# Substitutions in a nanobody designed against thioredoxin

The target is a thioredoxin from Flavobacteriaceae.

Target sequence: MSFKTIKLSEEQNKYFQDINVKQTWLVITEPWCGDAAQSLPFFNKLASSSENIELKIVLRDENPELMDSFLTYGSRSIPKLIILDKYLEVVNHWGPRSKAATKVVDDYVQKHDKIDEQLKTDLQLWYNKNKGEAIIVEMQDLVLCEKNSEFI

Starting nanobody, numbered sequentially rather than by an antibody scheme: QVQLVESGGGLVQAGGSLRLSCAASGFTTIFMLMYWYRQAPGKEREWVAAILFRASLTRYADSVKGRFTISRDNAKNTVYLQMNSLKPEDTAVYYCNVRNFLVLGGSEEYWGQGTQVTVSA

Folding the sequences together gives this model.
Amino acid sequence: MSFKTIKLSEEQNKYFQDINVKQTWLVITEPWCGDAAQSLPFFNKLASSSENIELKIVLRDENPELMDSFLTYGSRSIPKLIILDKYLEVVNHWGPRSKAATKVVDDYVQKHDKIDEQLKTDLQLWYNKNKGEAIIVEMQDLVLCEKNSEFI
Amino acid sequence: QVQLVESGGGLVQAGGSLRLSCAASGFTTIFMLMYWYRQAPGKEREWVAAILFRASLTRYADSVKGRFTISRDNAKNTVYLQMNSLKPEDTAVYYCNVRNFLVLGGSEEYWGQGTQVTVSA
Repeated sequence: MSFKTIKLSEEQNKYFQDINVKQTWLVITEPWCGDAAQSLPFFNKLASSSENIELKIVLRDENPELMDSFLTYGSRSIPKLIILDKYLEVVNHWGPRSKAATKVVDDYVQKHDKIDEQLKTDLQLWYNKNKGEAIIVEMQDLVLCEKNSEFI
Repeated sequence: QVQLVESGGGLVQAGGSLRLSCAASGFTTIFMLMYWYRQAPGKEREWVAAILFRASLTRYADSVKGRFTISRDNAKNTVYLQMNSLKPEDTAVYYCNVRNFLVLGGSEEYWGQGTQVTVSA
């Protein structure tokens, strides 16, 4: 995992560069978290593309009350990214995996009824092929931007 | 039963300082978000400052930035607003507001009764 190997398209860079609403991306994680290793570099790259996005990382085990506000099906699953507006109100959250990565895990568990080394291998191969595209697309949908009146 | 008690308001000359306190009691959980709002006579209530517990994130309205500081004593479940370089325009009733996040439902929200701050020219 290297920040230097992440390349955003010109359109992706411009999308986040053009974000004009100040916000905080608060990420709950731990240094030992494998899923965070696959997602955190992309969050950092996206946030660094905008003057209006501040990325802040906090540790799960030091923030039990915060973690318990953002459970995934009752579990303290990490990473969890929380988007806060300028008032520190929660407007969106993400995690612990993109929908596509979650489907890889769910399909495997449904078929094999276990979490094992083969699942870890399959998931790693999927991340390598995807190159963060699922995360980027989902963050484009979640990032706080200026609300416009929607016309029919 | 949840109770918020603001204190520390009063009369002060322009350029002076006050420290407001908001003590929270009757809770079984620690609040994640604490806010100060203010309302001047005949005006709408406006947001002043925010603090997010443990993450040490703070935010301020532009009108008070650099003059006001929000802080928290985690052991006492108490939030403070240090107000320096006060101006007559800061005259208002100051309210504390606290919230928790509930991922599966709405957040709990509570308001104090307010404390008057009056800044004379």

All structures and effects described here are computed predictions, and none has been confirmed by experiment.

## Design 1: Y35L + R54Y

Y35L + R54Y is predicted to diminish binding sharply relative to the starting nanobody, our first baseline. In that baseline, Y35 in CDR1 lies against target Y87 and hydrogen-bonds to its backbone, while R54 in CDR2 touches target N63 and forms a salt bridge with E65. Leucine cannot supply that hydrogen bond, nor tyrosine that charge. The variant has no reliable pose, however, and neither substitution can be singled out.

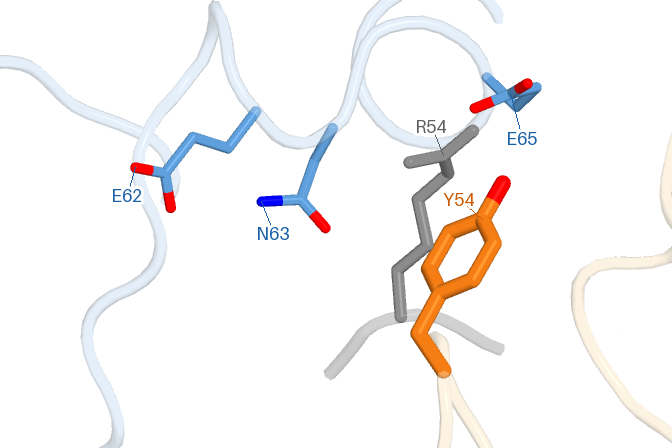
R54Y overlaid on the baseline pose, with the old side chain gray, the new one orange, and target E62, N63 and E65 blue. Dashes in these pictures mark polar contacts in a single prediction; the text follows the consensus of the predictions, so the two can differ.

## Design 2: F101L

Predicted affinity is essentially unchanged by F101L. This CDR3 phenylalanine rests against target L66, F70 and V90, with its backbone hydrogen-bonded to S69. Leucine keeps all but the L66 contact, suggesting that this hydrophobic patch does not require an aromatic ring. The baseline retains F101.

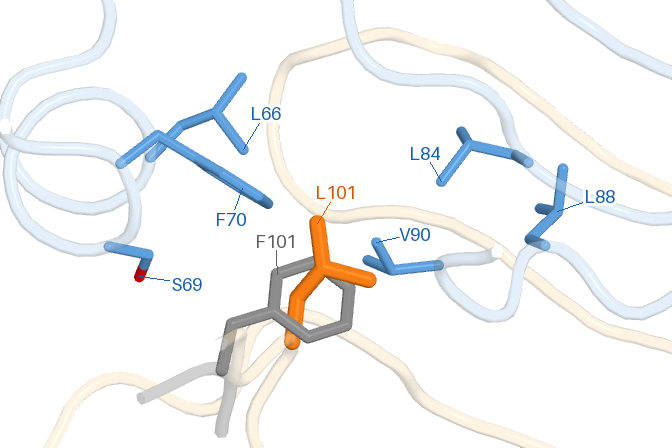
F101L among target L66, S69, F70 and V90.

## Design 3: R54N

The calculation strongly disfavors R54N, and it is dropped. Asparagine is shorter than the arginine that reaches target N63 and E65, and carries no charge. Without a dependable pose, we cannot tell whether the penalty comes from lost contacts or from asparagine's own effect on CDR2.

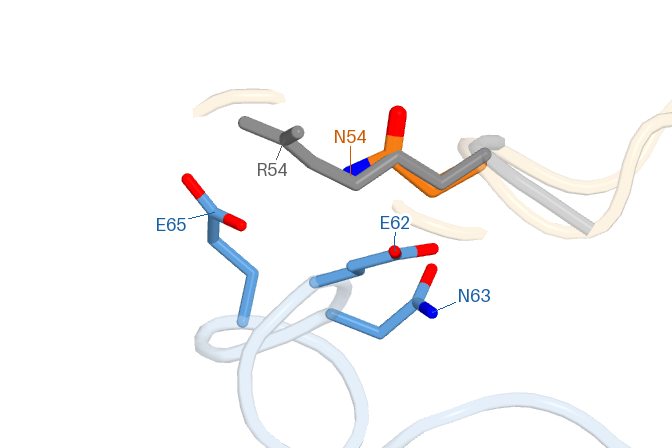
R54N near target E62, N63 and E65.

## Design 4: R59D

With R59D, predicted affinity decreases steeply. R59 in CDR2 hydrogen-bonds to target T24, pairs with the negative charge of E54 and leans on L88. The variant cannot be placed reliably, but a short, acidic aspartate would plausibly lose that reach and repel target E54. Arginine stays.

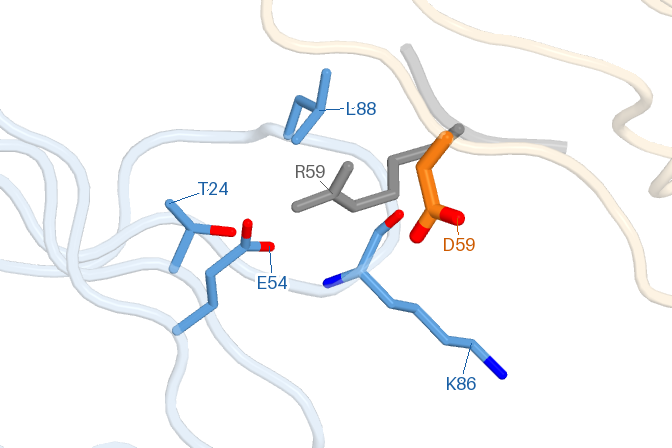
R59D beside target T24, E54 and L88.

## Design 5: L33P + A55V

L33P + A55V is predicted to diminish binding and is set aside. In CDR1, proline only grazes target L88, where leucine sat firmly. In CDR2, valine turns alanine's marginal contact with target K56 into packing and a backbone hydrogen bond.

Binder R54 and L57 also gain contacts, while I30 loses target E65 and V103 loses target F70. New contacts need not add up to a better interface.

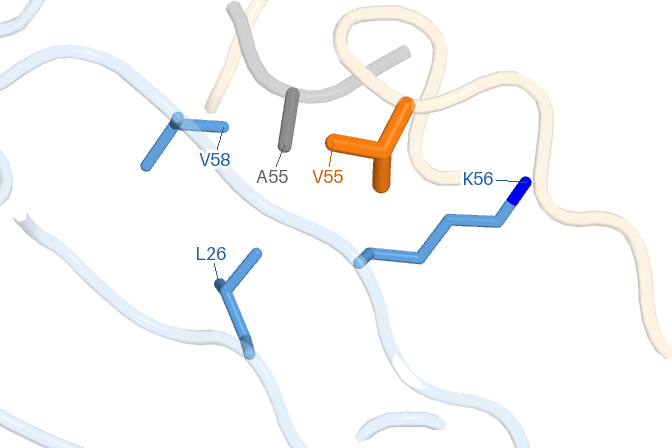
A55V next to target L26, K56 and V58.

## Design 6: F53Y + R54T

F53Y + R54T leaves predicted affinity about level, so the baseline stands. F53 in CDR2 only brushes target E65, and tyrosine finds no lasting partner. T54 still touches target N63 but gives up the E65 salt bridge, and binder F101 loses its hydrogen bond to target S69. That salt bridge therefore seems dispensable, at least alongside F53Y, and charge loss alone is an unlikely explanation for design 3.

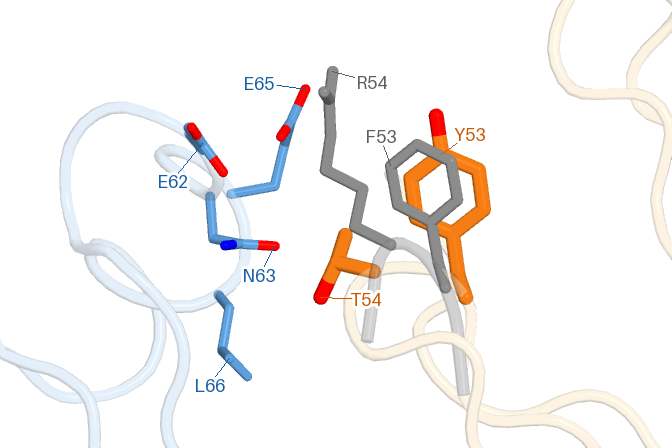
F53Y + R54T with target E62, N63, E65 and L66.

## Design 7: L52N

L52N is heavily disfavored by the calculation and is discarded. L52 in CDR2 lightly touches three target leucines, L26, L84 and L88. No trustworthy pose emerges for asparagine, but a polar amide probably suits these oily surroundings poorly. Even a residue with faint contacts can matter.

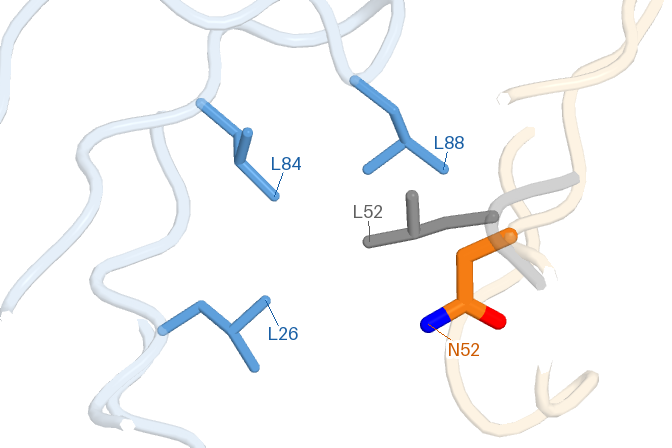
L52N facing target L26, L84 and L88.

## Design 8: F53K + F101V

Predicted affinity decreases greatly with F53K + F101V, and both phenylalanines remain. K53 makes no stable contact, while V101 merely skims target S69 and F70 in place of phenylalanine's broad packing. Binder I30 and V103 also lose contacts. Valine may be too short for a patch that accepted leucine, although the lysine could share responsibility.

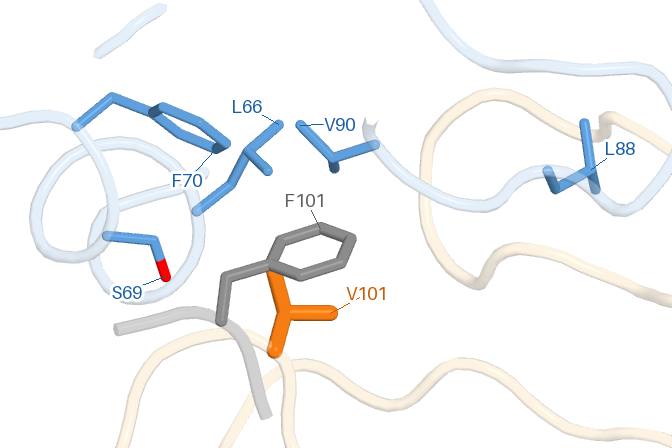
F101V with target L66, S69, F70 and V90.

## Design 9: R59Y

R59Y is predicted to diminish binding severely, leaving the baseline in place. Tyrosine can pack and hydrogen-bond, but it cannot reproduce arginine's salt bridge to target E54. Its pose is uncertain, yet together with R59D the result suggests that this site prefers a long, flexible, positive side chain.

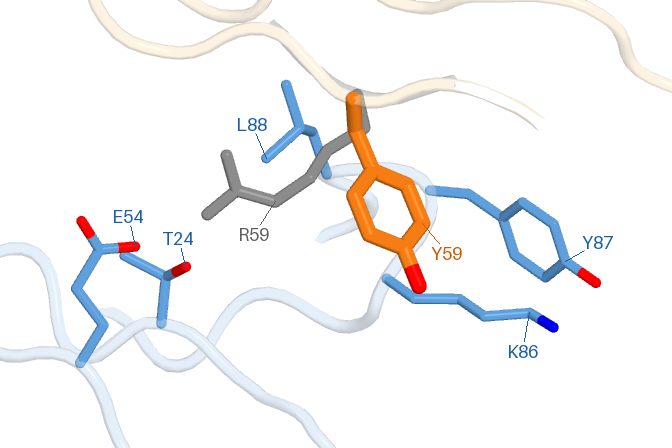
R59Y overlaid on the baseline pose near target T24, E54 and L88.

## Design 10: L52G + V103F

The calculation strongly disfavors L52G + V103F, so neither is kept. Glycine removes the side chain facing the target's leucine cluster and may loosen CDR2. Phenylalanine adds bulk in CDR3, where valine already meets target F70. Either could be harmful, and there is no reliable structure to help distinguish them.

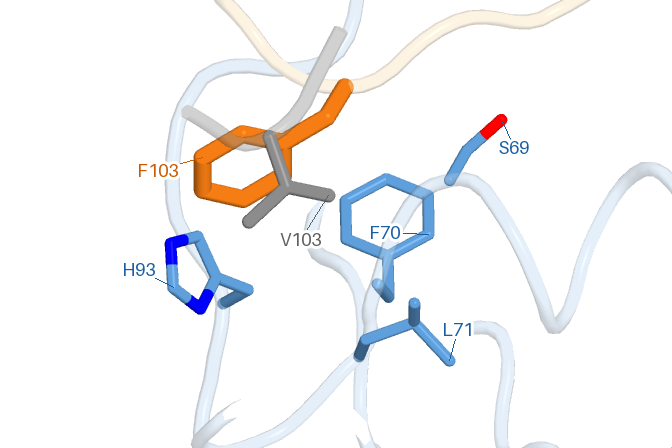
V103F near target S69, F70, L71 and H93.

## Design 11: Y35K + L104A

Y35K + L104A is predicted to boost binding and becomes the baseline. K35 exchanges tyrosine's contacts with target Y87 for a salt bridge to E89, against which binder L33 and R99 now also pack. Position 104 in CDR3 has no persistent contact before or after.

The gain comes despite binder F101 losing its contacts with target L66, S69 and F70. The new charge pair is an appealing explanation, but Y35K is not tested alone.

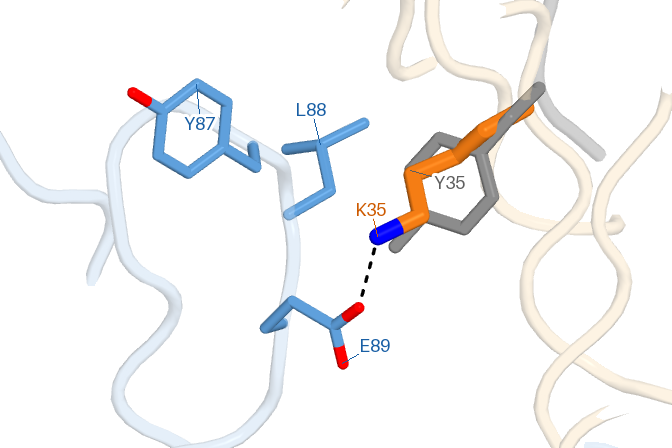
Y35K beside target Y87, L88 and E89.

## Design 12: L52H + R59H

Against the new baseline, L52H + R59H decreases predicted affinity and is not adopted. H52 packs against target L88, which leucine touched lightly. H59 keeps target L88 and gains packing and a hydrogen bond to the backbone of K86, but loses T24 and E54. A mostly neutral histidine may be a poor replacement for the salt bridge, and added polarity at position 52 may also cost something.

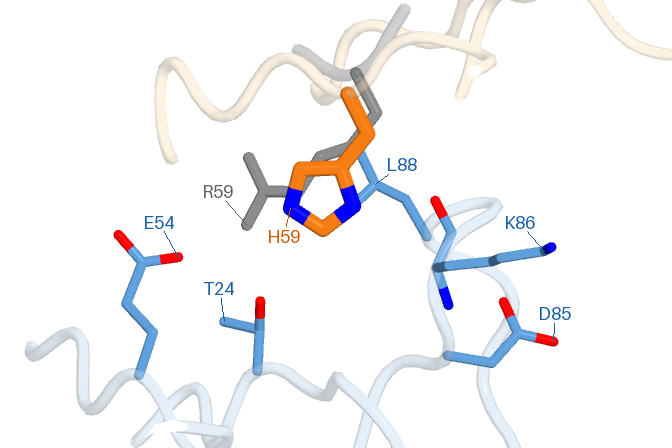
R59H with target T24, E54, K86 and L88.

## Design 13: V103N

Predicted affinity increases with V103N, which joins the baseline. In CDR3, valine by now only grazes target S69 and L71, and asparagine grazes just S69. These contacts do not explain the gain. A polar residue may simply be more comfortable at the edge of the interface.

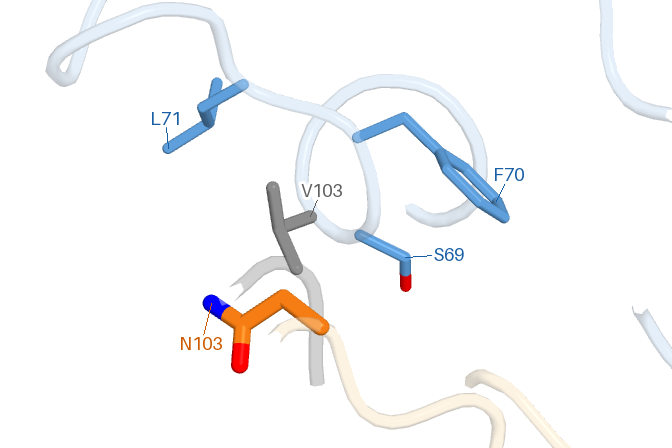
V103N near target S69, F70 and L71.

## Design 14: L52Y + R59Y

L52Y + R59Y is predicted to diminish binding drastically, and the baseline holds. The pair puts a larger ring by the target's leucine cluster and again removes the charge facing target E54. No credible pose results. Since R59Y alone was already very damaging in the calculation, we learn little about L52Y.

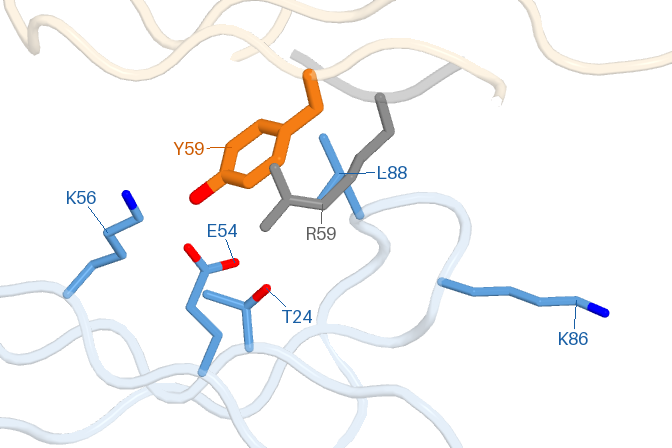
R59Y among target T24, E54, K56 and L88.

## Design 15: L57W

L57W is strongly disfavored by the calculation, so leucine stays. In the baseline, this CDR2 residue nestles against target L26, K56 and L88. Tryptophan's double ring is probably too large for that space, though the variant has no dependable pose to show a clash.

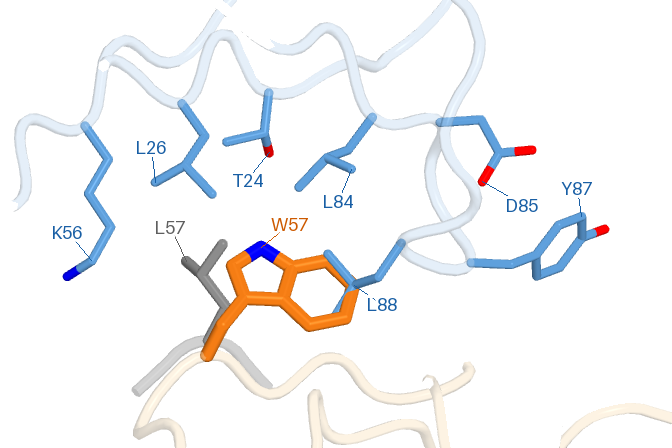
L57W overlaid on the baseline pose among target T24, L26, K56 and L88.

## Design 16: F31W

F31W is predicted to boost binding and is carried forward. F31 in CDR1 has no consistent target contact, whereas tryptophan lies against target N63 and L66. Binder T29 gains a hydrogen bond to target E65, R54 gains one to target N63, and K35 settles against target Y87. Meanwhile, target E65 loses its packing with binder F53 and its salt bridge with R54. The larger ring appears to reach surface that phenylalanine left uncovered.

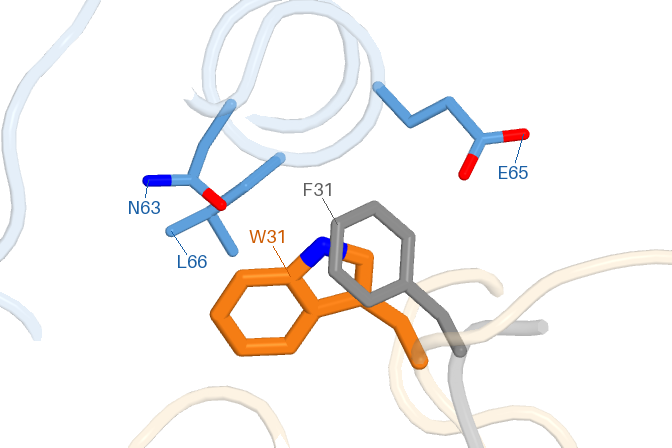
F31W with target N63, E65 and L66, the previous binder overlaid on the new pose.

## What this target wants from a binder

The best design overall is design 16, carrying F31W + Y35K + V103N + L104A. Its interface is confidently modelled, and the calculation strongly favors it over the start.

Final sequence: QVQLVESGGGLVQAGGSLRLSCAASGFTTIWMLMKWYRQAPGKEREWVAAILFRASLTRYADSVKGRFTISRDNAKNTVYLQMNSLKPEDTAVYYCNVRNFLNAGGSEEYWGQGTQVTVSA

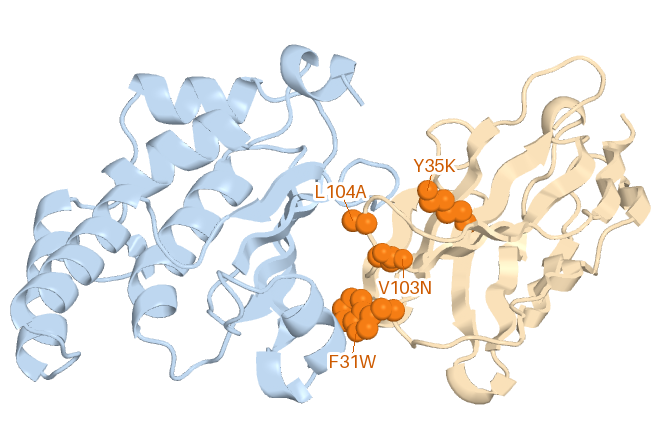
The final complex, with the target pale blue, the binder pale orange and the substituted side chains as orange spheres.

The predictions favor long, positive side chains facing two target glutamates: binder R59 at E54, and binder K35 and R99 at E89. They also favor moderate hydrophobic side chains around target L88, supplied by binder L33, L52 and L57, with framework W47 against target Y87.

Near target L66, the preferred binder has tryptophan at 31 and a sizeable hydrophobic residue at 101, supported by L102. Position 103 does better with asparagine than valine. Binder R54 ends up hydrogen-bonded to target N63 and the backbone of E62, with no apparent need for a salt bridge to E65.

The predictions argue against replacing binder R59, placing asparagine at 52 or 54, or enlarging L57 to tryptophan. Proline at 33 and valine at 101 also look unfavorable, although each appears only alongside another substitution.